# Mutating an antibody Fv against a Pseudomonadaceae polyprenyl synthetase

The surface this antibody Fv covered was a helical face of a Pseudomonadaceae polyprenyl synthetase, running from a patch of leucines and tyrosines to a stretch rich in charged residues and glutamines. Every structure and binding change below came from a model's prediction of each variant's interface, not from measurement.

Target sequence (possibly one domain of the enzyme): MQVYARAIGLAFQVQDDILDVESDTATLGKRQGADIARDKPTYPALLGLEAAKHYALELRDQALQALSPFDAAAEPLRQLARYIVERRH

Starting Fv: VH: QVQLKESGPGLVAPSQSLSITCTVSGFSLTSNQVSWIRQPPGKGLEWLGVIYSDGEKVYNSAFLSRLSISKDNSKSQVFLKMNSLQTDDTAIYYCVRGLFSENAVWGAGTTVTVSS VL: DVLMTQTPLSLPVSLGDQASISCRSSQSLSPSNIGNFFEWYLQKPGQSPQLLIYKISNRASGVPDRFSGSGSGTDFTLKINRVEAEDLGLYYCFQFYYPSKTFGGGTKLEIK

Folding the sequences together gives this model.
Amino acid sequence: MQVYARAIGLAFQVQDDILDVESDTATLGKRQGADIARDKPTYPALLGLEAAKHYALELRDQALQALSPFDAAAEPLRQLARYIVERRH
Amino acid sequence: QVQLKESGPGLVAPSQSLSITCTVSGFSLTSNQVSWIRQPPGKGLEWLGVIYSDGEKVYNSAFLSRLSISKDNSKSQVFLKMNSLQTDDTAIYYCVRGLFSENAVWGAGTTVTVSS
Amino acid sequence: DVLMTQTPLSLPVSLGDQASISCRSSQSLSPSNIGNFFEWYLQKPGQSPQLLIYKISNRASGVPDRFSGSGSGTDFTLKINRVEAEDLGLYYCFQFYYPSKTFGGGTKLEIK
Repeated sequence: MQVYARAIGLAFQVQDDILDVESDTATLGKRQGADIARDKPTYPALLGLEAAKHYALELRDQALQALSPFDAAAEPLRQLARYIVERRH
Repeated sequence: QVQLKESGPGLVAPSQSLSITCTVSGFSLTSNQVSWIRQPPGKGLEWLGVIYSDGEKVYNSAFLSRLSISKDNSKSQVFLKMNSLQTDDTAIYYCVRGLFSENAVWGAGTTVTVSS
Repeated sequence: DVLMTQTPLSLPVSLGDQASISCRSSQSLSPSNIGNFFEWYLQKPGQSPQLLIYKISNRASGVPDRFSGSGSGTDFTLKINRVEAEDLGLYYCFQFYYPSKTFGGGTKLEIK
């Protein structure tokens, strides 16, 4: 469970950062530059957008793998891990 | 118990295609990612690519034009296909569950020799 | 792609010696000092590779405390305090920070 919780928490953060960058790309790059310049590094800025998307998939699968010892009672946690990476909001 | 077993052709002629099947047990392909790695004789390890639990794939850029990874979740099988084989594609080929985690499990590998 | 350069390529030792293996990446692997993307593997003769060190410095389950890992950015080191016969084999560093994952070229730890 500690592995699951850590992977899920980071996956939330990485996915939120991905969604922020993709939302801001349509408005202009200068807002993205201003956010980065505020000394709040985001995972898309640290890893590049493509690498960040793959890292989110890796974190989801680490969370799912951590749930391998558990039965169908853990299915809501598996669905949460999948939802985090698939969500648009 | 988590296990992976590679099954391949053994000997393949140059210019032909390679097909290897990784049959897995003890885990679900809908909850685990699987990577392919090879090791040419007397050389180091070479990561070929990964297929994630949702079917998304990432390939080593050096192999992008001729490598394909797929799976059948219901049969517990992961497939590697590589086109246009050359003699330097001779290697041991491994499938690995969870390579990017602290709990990676490796298959025993299957040797593929590319020779005329 | 990220090139992972290991030195030395061959490391002859006597049993009981200290051993040190270096891995240098062509690009930074941990710009924020979080080393989640770097591992060391050991391949003993006739066996599949096995995880030795994860997250730069954490020993995998069952790995003796004579093994230690360190480093950041582009420079990483594996040390073996007192080499035993079971430690002989091929050592590989591995990065998965970038989408295209790469192993180092390997270091053969062998008896003088």

Numbering is sequential along each chain, not an antibody scheme. Each trial was built on and compared with the baseline, meaning the best design so far.

## 1. Heavy-chain p.Gly98Ser

Heavy-chain Gly98, in CDR-H3, only grazed target Gln65. The prediction for p.Gly98Ser was a large improvement, and it became the baseline.

The serine hydrogen-bonded to target Gln65, probably helping by giving that amide a partner where glycine had no side chain to offer. Heavy-chain Gln33 also gained a hydrogen bond to target Asp61, and heavy-chain Phe100 traded its backbone hydrogen bond to target Gln62 for packing.

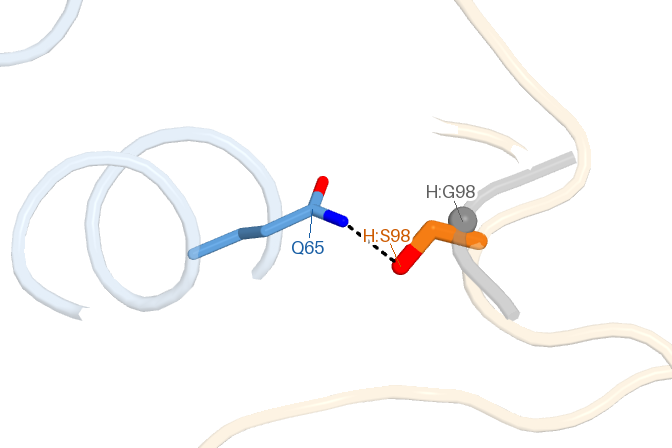
Heavy-chain p.Gly98Ser beside target Gln65, with the old residue in gray, the new side chain in orange and the target residue in blue. Throughout, dashed lines are the polar contacts of just the one model drawn; some don't hold up in repeat predictions, and the text doesn't count them.

## 2. Heavy-chain p.Ser31His + light-chain p.Ile34Pro

Heavy-chain Ser31 (CDR-H1) hydrogen-bonded to target Arg82. Light-chain Ile34 (CDR-L1) lay against target Tyr43, Leu46 and Leu47, with a backbone hydrogen bond to target Tyr55. The pair had essentially no effect on predicted binding and was not kept.

Histidine rested against target Leu64 and Arg78 instead. Proline kept the backbone bond but lost the hydrophobic contacts, and light-chain Tyr97 let go of target Leu46 and Leu47. Gains and losses may have cancelled.

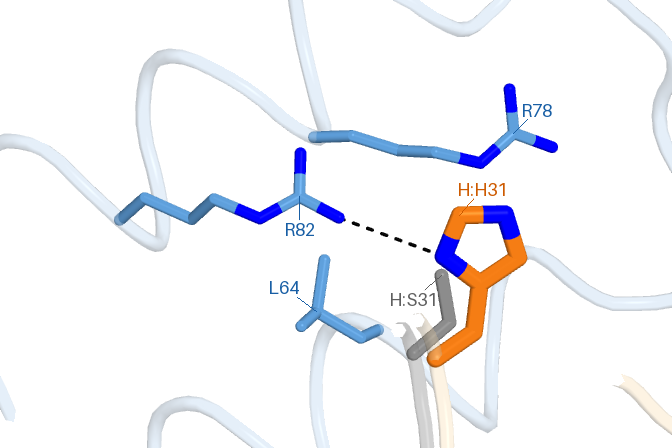
Heavy-chain p.Ser31His with target Leu64, Arg78 and Arg82.

## 3. Heavy-chain p.Tyr52Phe

Heavy-chain Tyr52 (CDR-H2) covered target Leu57 and Glu58 and hydrogen-bonded to the latter. With p.Tyr52Phe introduced, modelled affinity held about steady, so the baseline stayed.

Phenylalanine preserved the packing without the hydrogen bond, and the salt bridge from light-chain Lys101 to target Glu58 also disappeared. Those polar contacts apparently added little.

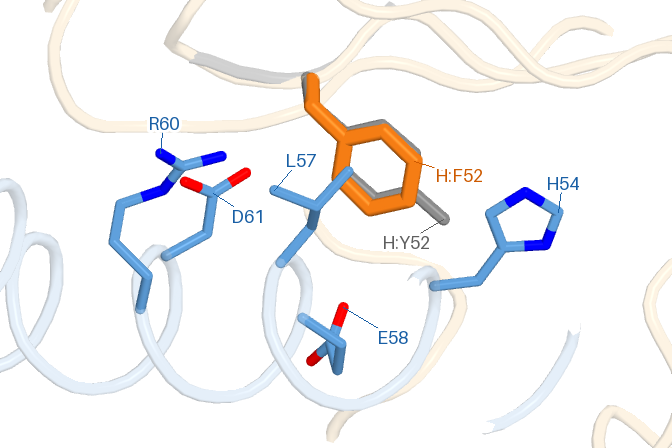
Heavy-chain p.Tyr52Phe among target His54, Leu57, Glu58, Arg60 and Asp61.

## 4. Heavy-chain p.Val58Ser

Heavy-chain Val58 (CDR-H2) leaned on target His54. Per the model, binding moved neither up nor down appreciably, and the baseline was retained.

Serine hardly reached the histidine, which suggested that the valine's contact was dispensable.

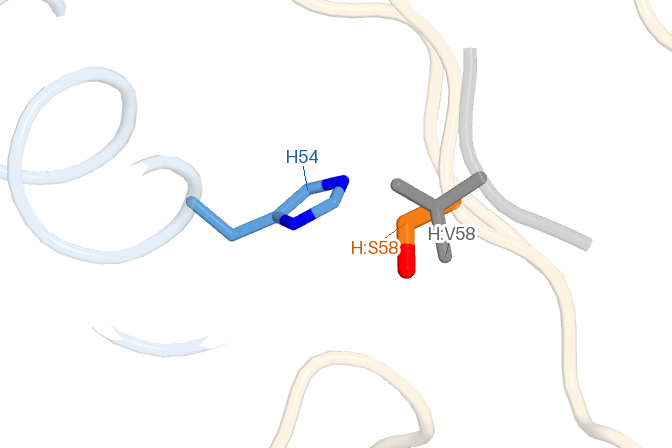
Heavy-chain p.Val58Ser next to target His54.

## 5. Heavy-chain p.Asn32Arg + p.Tyr52Asn

Heavy-chain Asn32 (CDR-H1) brushed target Gln65 and Ser68, while heavy-chain Tyr52 engaged target Leu57 and Glu58. The model estimated that the pair greatly diminished binding, and it was discarded.

The variant could not be placed reliably, so no contacts explained the drop. Losing the aromatic ring or crowding in a long arginine could each have been responsible.

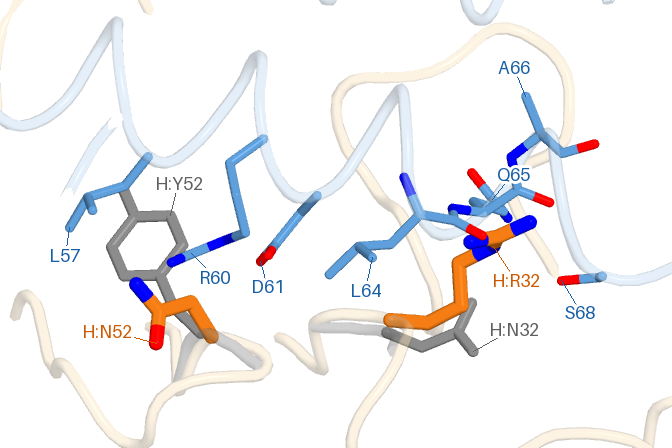
Heavy-chain p.Asn32Arg + p.Tyr52Asn, laid onto the earlier design's pose, near target Leu57, Asp61, Gln65 and Ser68.

## 6. Heavy-chain p.Gln33Ala + p.Val58Pro

Heavy-chain Gln33 (CDR-H1) hydrogen-bonded to target Glu58 and Asp61, and heavy-chain Val58 touched target His54. Introducing both mutations was predicted to raise binding, and both were carried forward.

Alanine sat against target Asp61, and proline kept the contact with target His54. Heavy-chain Asn32 and Ser101 settled against target Gln65 and Gln62, respectively, and heavy-chain Glu102 formed a salt bridge with target Arg6. Meanwhile, heavy-chain Ser31 and Tyr52 lost their hydrogen bonds. A closer fit around alanine or a loop stiffened by proline may have outweighed the lost bonds, but neither mutation was tested alone.

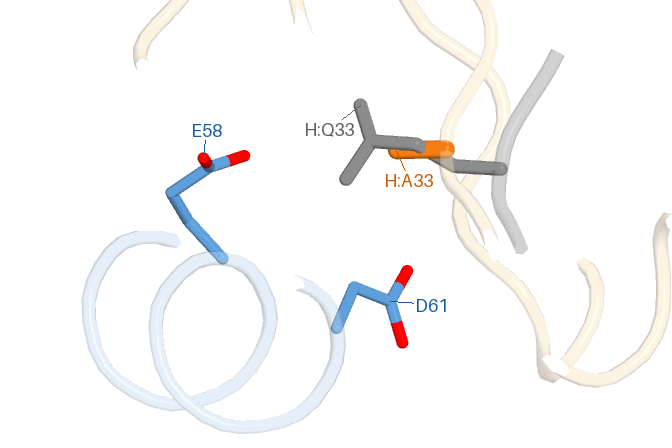
Heavy-chain p.Gln33Ala with target Glu58 and Asp61.

## 7. Heavy-chain p.Glu56Arg + light-chain p.Pro99Ala

Heavy-chain Glu56 (CDR-H2) lay along target Leu57, and light-chain Pro99 (CDR-L3) met target Ala51. The computed verdict was an improvement, making this the new baseline.

Arginine still lay on target Leu57, while alanine contacted target Glu50. Light-chain Tyr97 gained a hydrogen bond to the backbone of target Leu46, and light-chain Phe37 shifted from target Tyr43 to Leu47. The salt bridge to target Arg6 vanished, and heavy-chain Asp54 came near the like-charged target Glu86. Reversing a charge near an acidic helix may have helped, as may reseating the light chain; the contacts did not settle which.

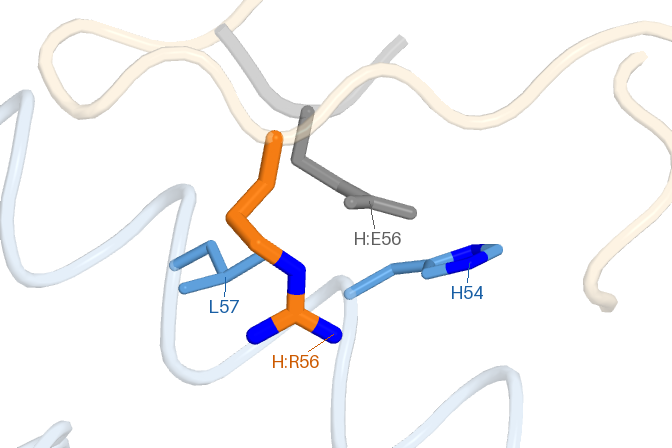
Heavy-chain p.Glu56Arg beside target His54 and Leu57.

## 8. Heavy-chain p.Asp54Ser + light-chain p.Tyr98Ser

Heavy-chain Asp54 (CDR-H2) pressed against target Arg60 in a salt bridge, close to target Glu86. Light-chain Tyr98 (CDR-L3) skimmed target Leu47 and Ala51. The pair sharply weakened predicted binding and was dropped.

No dependable pose emerged. Losing the salt bridge plausibly cost more than any relief from repulsion, though the tyrosine may also have supported its own loop.

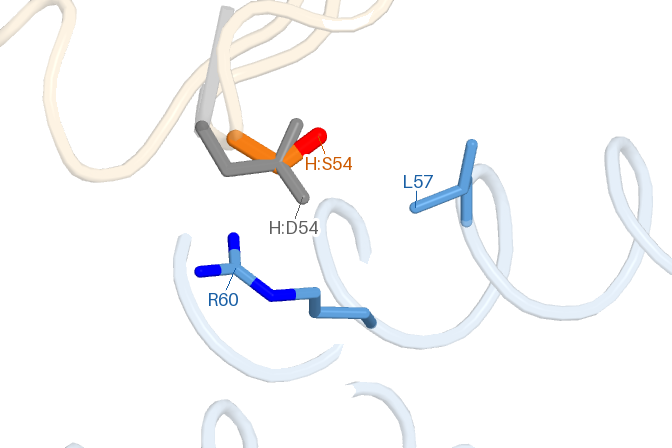
Heavy-chain p.Asp54Ser with target Leu57 and Arg60.

## 9. Heavy-chain p.Ser98Arg + p.Ser101Thr

In CDR-H3, heavy-chain Ser98 hydrogen-bonded to target Gln65, while heavy-chain Ser101 made only glancing contact with target Glu58 and Gln62. With these mutations introduced, predicted affinity fell steeply, and the baseline stood.

The model was unsure where this variant sat. Arginine may have been too large for the space beside target Gln65, although the threonine's branching could have contributed.

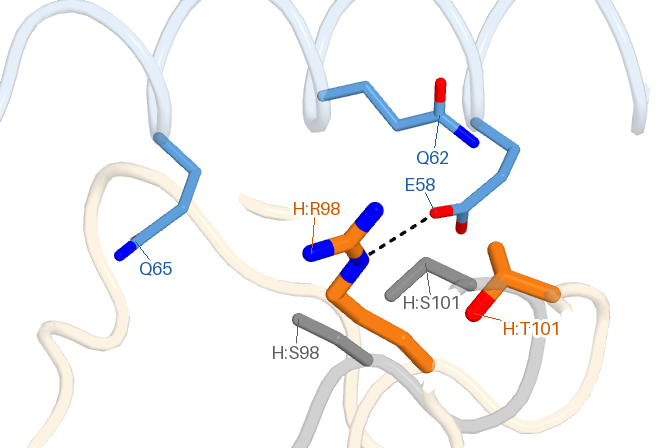
Heavy-chain p.Ser98Arg + p.Ser101Thr near target Glu58, Gln62 and Gln65.

## 10. Heavy-chain p.Pro58His + light-chain p.Ala99Thr

Heavy-chain Pro58 rested on target His54, and light-chain Ala99 on target Glu50. Per the model, binding stayed roughly level with the baseline, so neither mutation was adopted.

Both new residues kept those contacts, and the histidine added a hydrogen bond to target His54. Such a bond may merely have replaced one with water. Both positions seemed fairly tolerant.

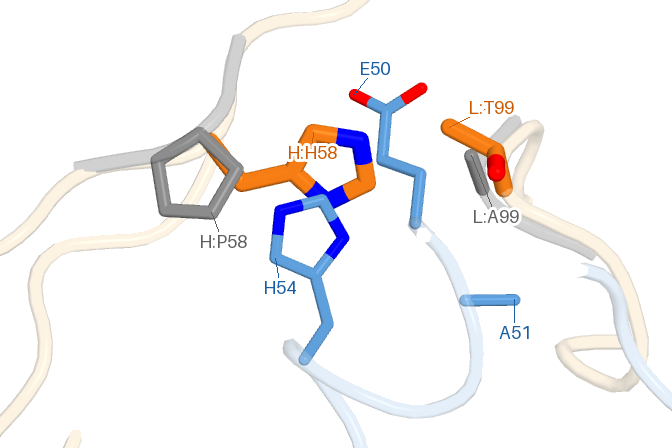
Heavy-chain p.Pro58His + light-chain p.Ala99Thr with target Glu50, Ala51 and His54.

## 11. Heavy-chain p.Ala33Gly

In this baseline, heavy-chain Ala33 only just reached target Asp61. The model estimated that p.Ala33Gly did not materially change binding, and alanine stayed.

Glycine made a backbone hydrogen bond to target Asp61. The position seemingly needed little or no side chain.

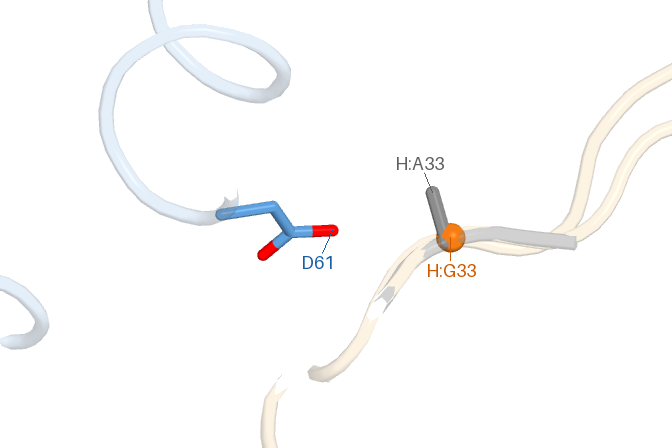
Heavy-chain p.Ala33Gly beside target Asp61.

## 12. Heavy-chain p.Asp54Tyr + light-chain p.Phe37Tyr

Heavy-chain Asp54 paired with target Arg60, and light-chain Phe37 (CDR-L1) nestled against target Leu47 and Tyr55. Introducing the two tyrosines was predicted to lower binding substantially, so the baseline was unchanged.

There was no trustworthy complex to inspect. As in trial 8, the charge facing target Arg60 was removed, but a new hydroxyl in the hydrophobic patch could also have been costly.

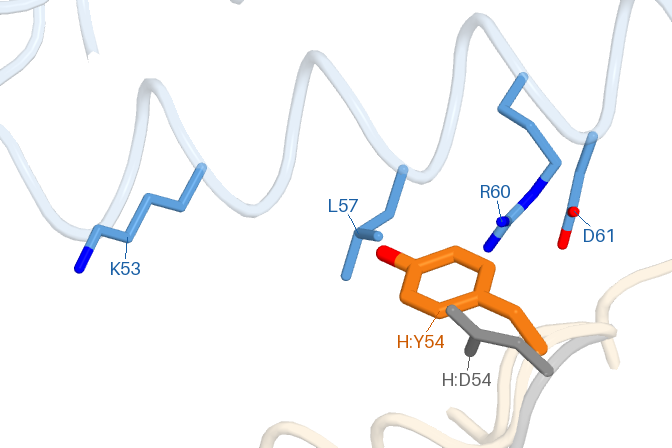
Heavy-chain p.Asp54Tyr, laid onto the earlier design's pose, with target Lys53, Leu57, Arg60 and Asp61.

## 13. Heavy-chain p.Tyr52Gln + p.Phe100Glu

Heavy-chain Tyr52 lay across target Leu57 and Glu58, and heavy-chain Phe100 (CDR-H3) touched the same glutamate. The prediction for this pair was a major setback, and it was set aside.

The binding mode was left uncertain. Removing both rings probably sacrificed packing, and the new glutamate may have repelled target Glu58.

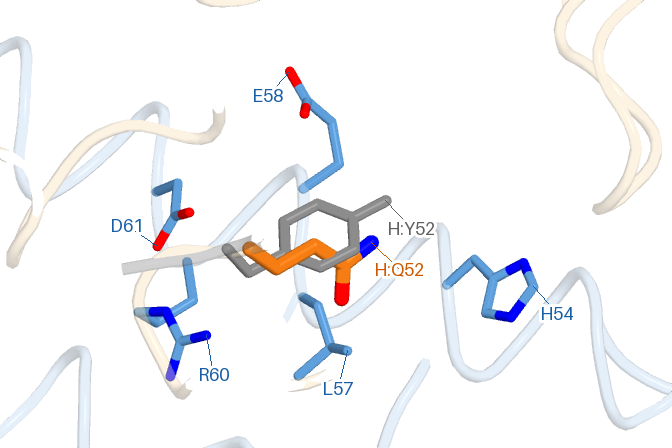
Heavy-chain p.Tyr52Gln, laid onto the earlier design's pose, among target His54, Leu57, Glu58, Arg60 and Asp61.

## 14. Light-chain p.Tyr97Phe

Light-chain Tyr97 (CDR-L3) covered target Leu46 and Leu47 and hydrogen-bonded to the former's backbone. The mutation had no clear effect on computed binding and was not retained.

Phenylalanine kept both leucine contacts without the hydrogen bond. As in trial 3, the hydroxyl appeared optional.

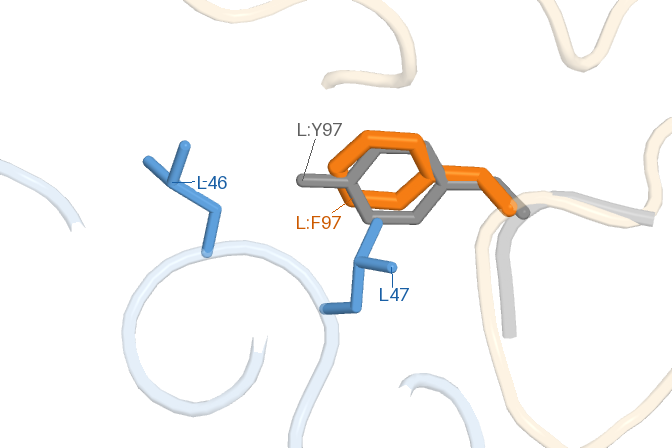
Light-chain p.Tyr97Phe against target Leu46 and Leu47.

## 15. Heavy-chain p.Ser98Lys + light-chain p.Phe37Val

Heavy-chain Ser98 hydrogen-bonded to target Gln65, and light-chain Phe37 contacted target Leu47 and Tyr55. With both replaced, modelled affinity fell far below the baseline, and the variant was rejected.

The model found no convincing placement. Lysine may have crowded the site, as suspected for arginine in trial 9, while valine may have been too short to fill the ring's space.

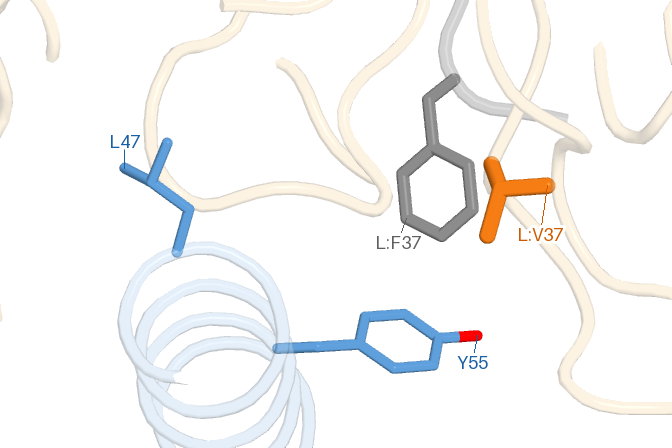
Light-chain p.Phe37Val with target Leu47 and Tyr55.

## The best design and what this target wants

The best design came from trial 7 and carried heavy-chain p.Gln33Ala + p.Glu56Arg + p.Val58Pro + p.Gly98Ser with light-chain p.Pro99Ala. It was predicted to bind far better than the starting Fv, with a confidently modelled interface.

Final Fv: VH: QVQLKESGPGLVAPSQSLSITCTVSGFSLTSNAVSWIRQPPGKGLEWLGVIYSDGRKPYNSAFLSRLSISKDNSKSQVFLKMNSLQTDDTAIYYCVRSLFSENAVWGAGTTVTVSS VL: DVLMTQTPLSLPVSLGDQASISCRSSQSLSPSNIGNFFEWYLQKPGQSPQLLIYKISNRASGVPDRFSGSGSGTDFTLKINRVEAEDLGLYYCFQFYYASKTFGGGTKLEIK

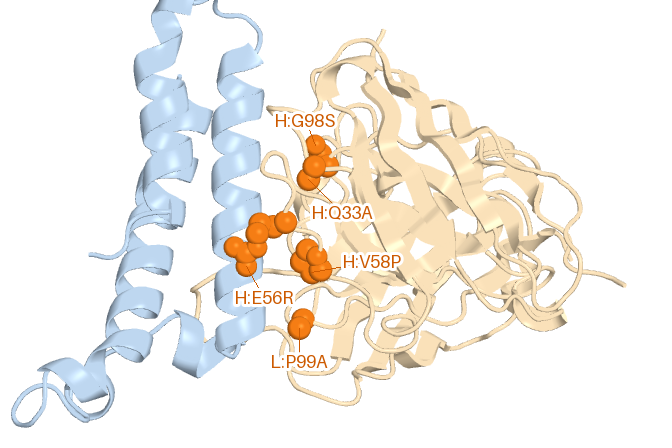
The whole final complex, with the target in pale blue, the binder in pale orange and side chains that differ from the start as orange spheres.

The predictions most clearly favored a small hydrogen-bonding residue at heavy-chain 98, where serine was the only gain traced to a single mutation. In the final design it joined heavy-chain Asn32 and Asn103 in bonding to target Gln65.

Less directly, since the evidence came from paired mutations, they favored keeping an acid at heavy-chain 54 opposite target Arg60, rings at heavy-chain 52 and 100 over target Leu57 and Glu58, and phenylalanine at light-chain 37 against target Leu47 and Tyr55. Light-chain Pro31, Ile34 and Tyr97 completed the hydrophobic cover around target Leu46. Heavy-chain Ser53 hydrogen-bonded to target Arg60 and Asp61 but was never varied.

There was latitude at heavy-chain 58 and light-chain 99, and alanine or glycine served at heavy-chain 33. The hydroxyls of heavy-chain Tyr52 and light-chain Tyr97 were each expendable. The changes to avoid, all seen in pairs with large predicted losses, were long cationic residues at heavy-chain 98, removal of the acid at heavy-chain 54, polar nonaromatic replacements for the central heavy-chain rings, and tyrosine or valine at light-chain 37.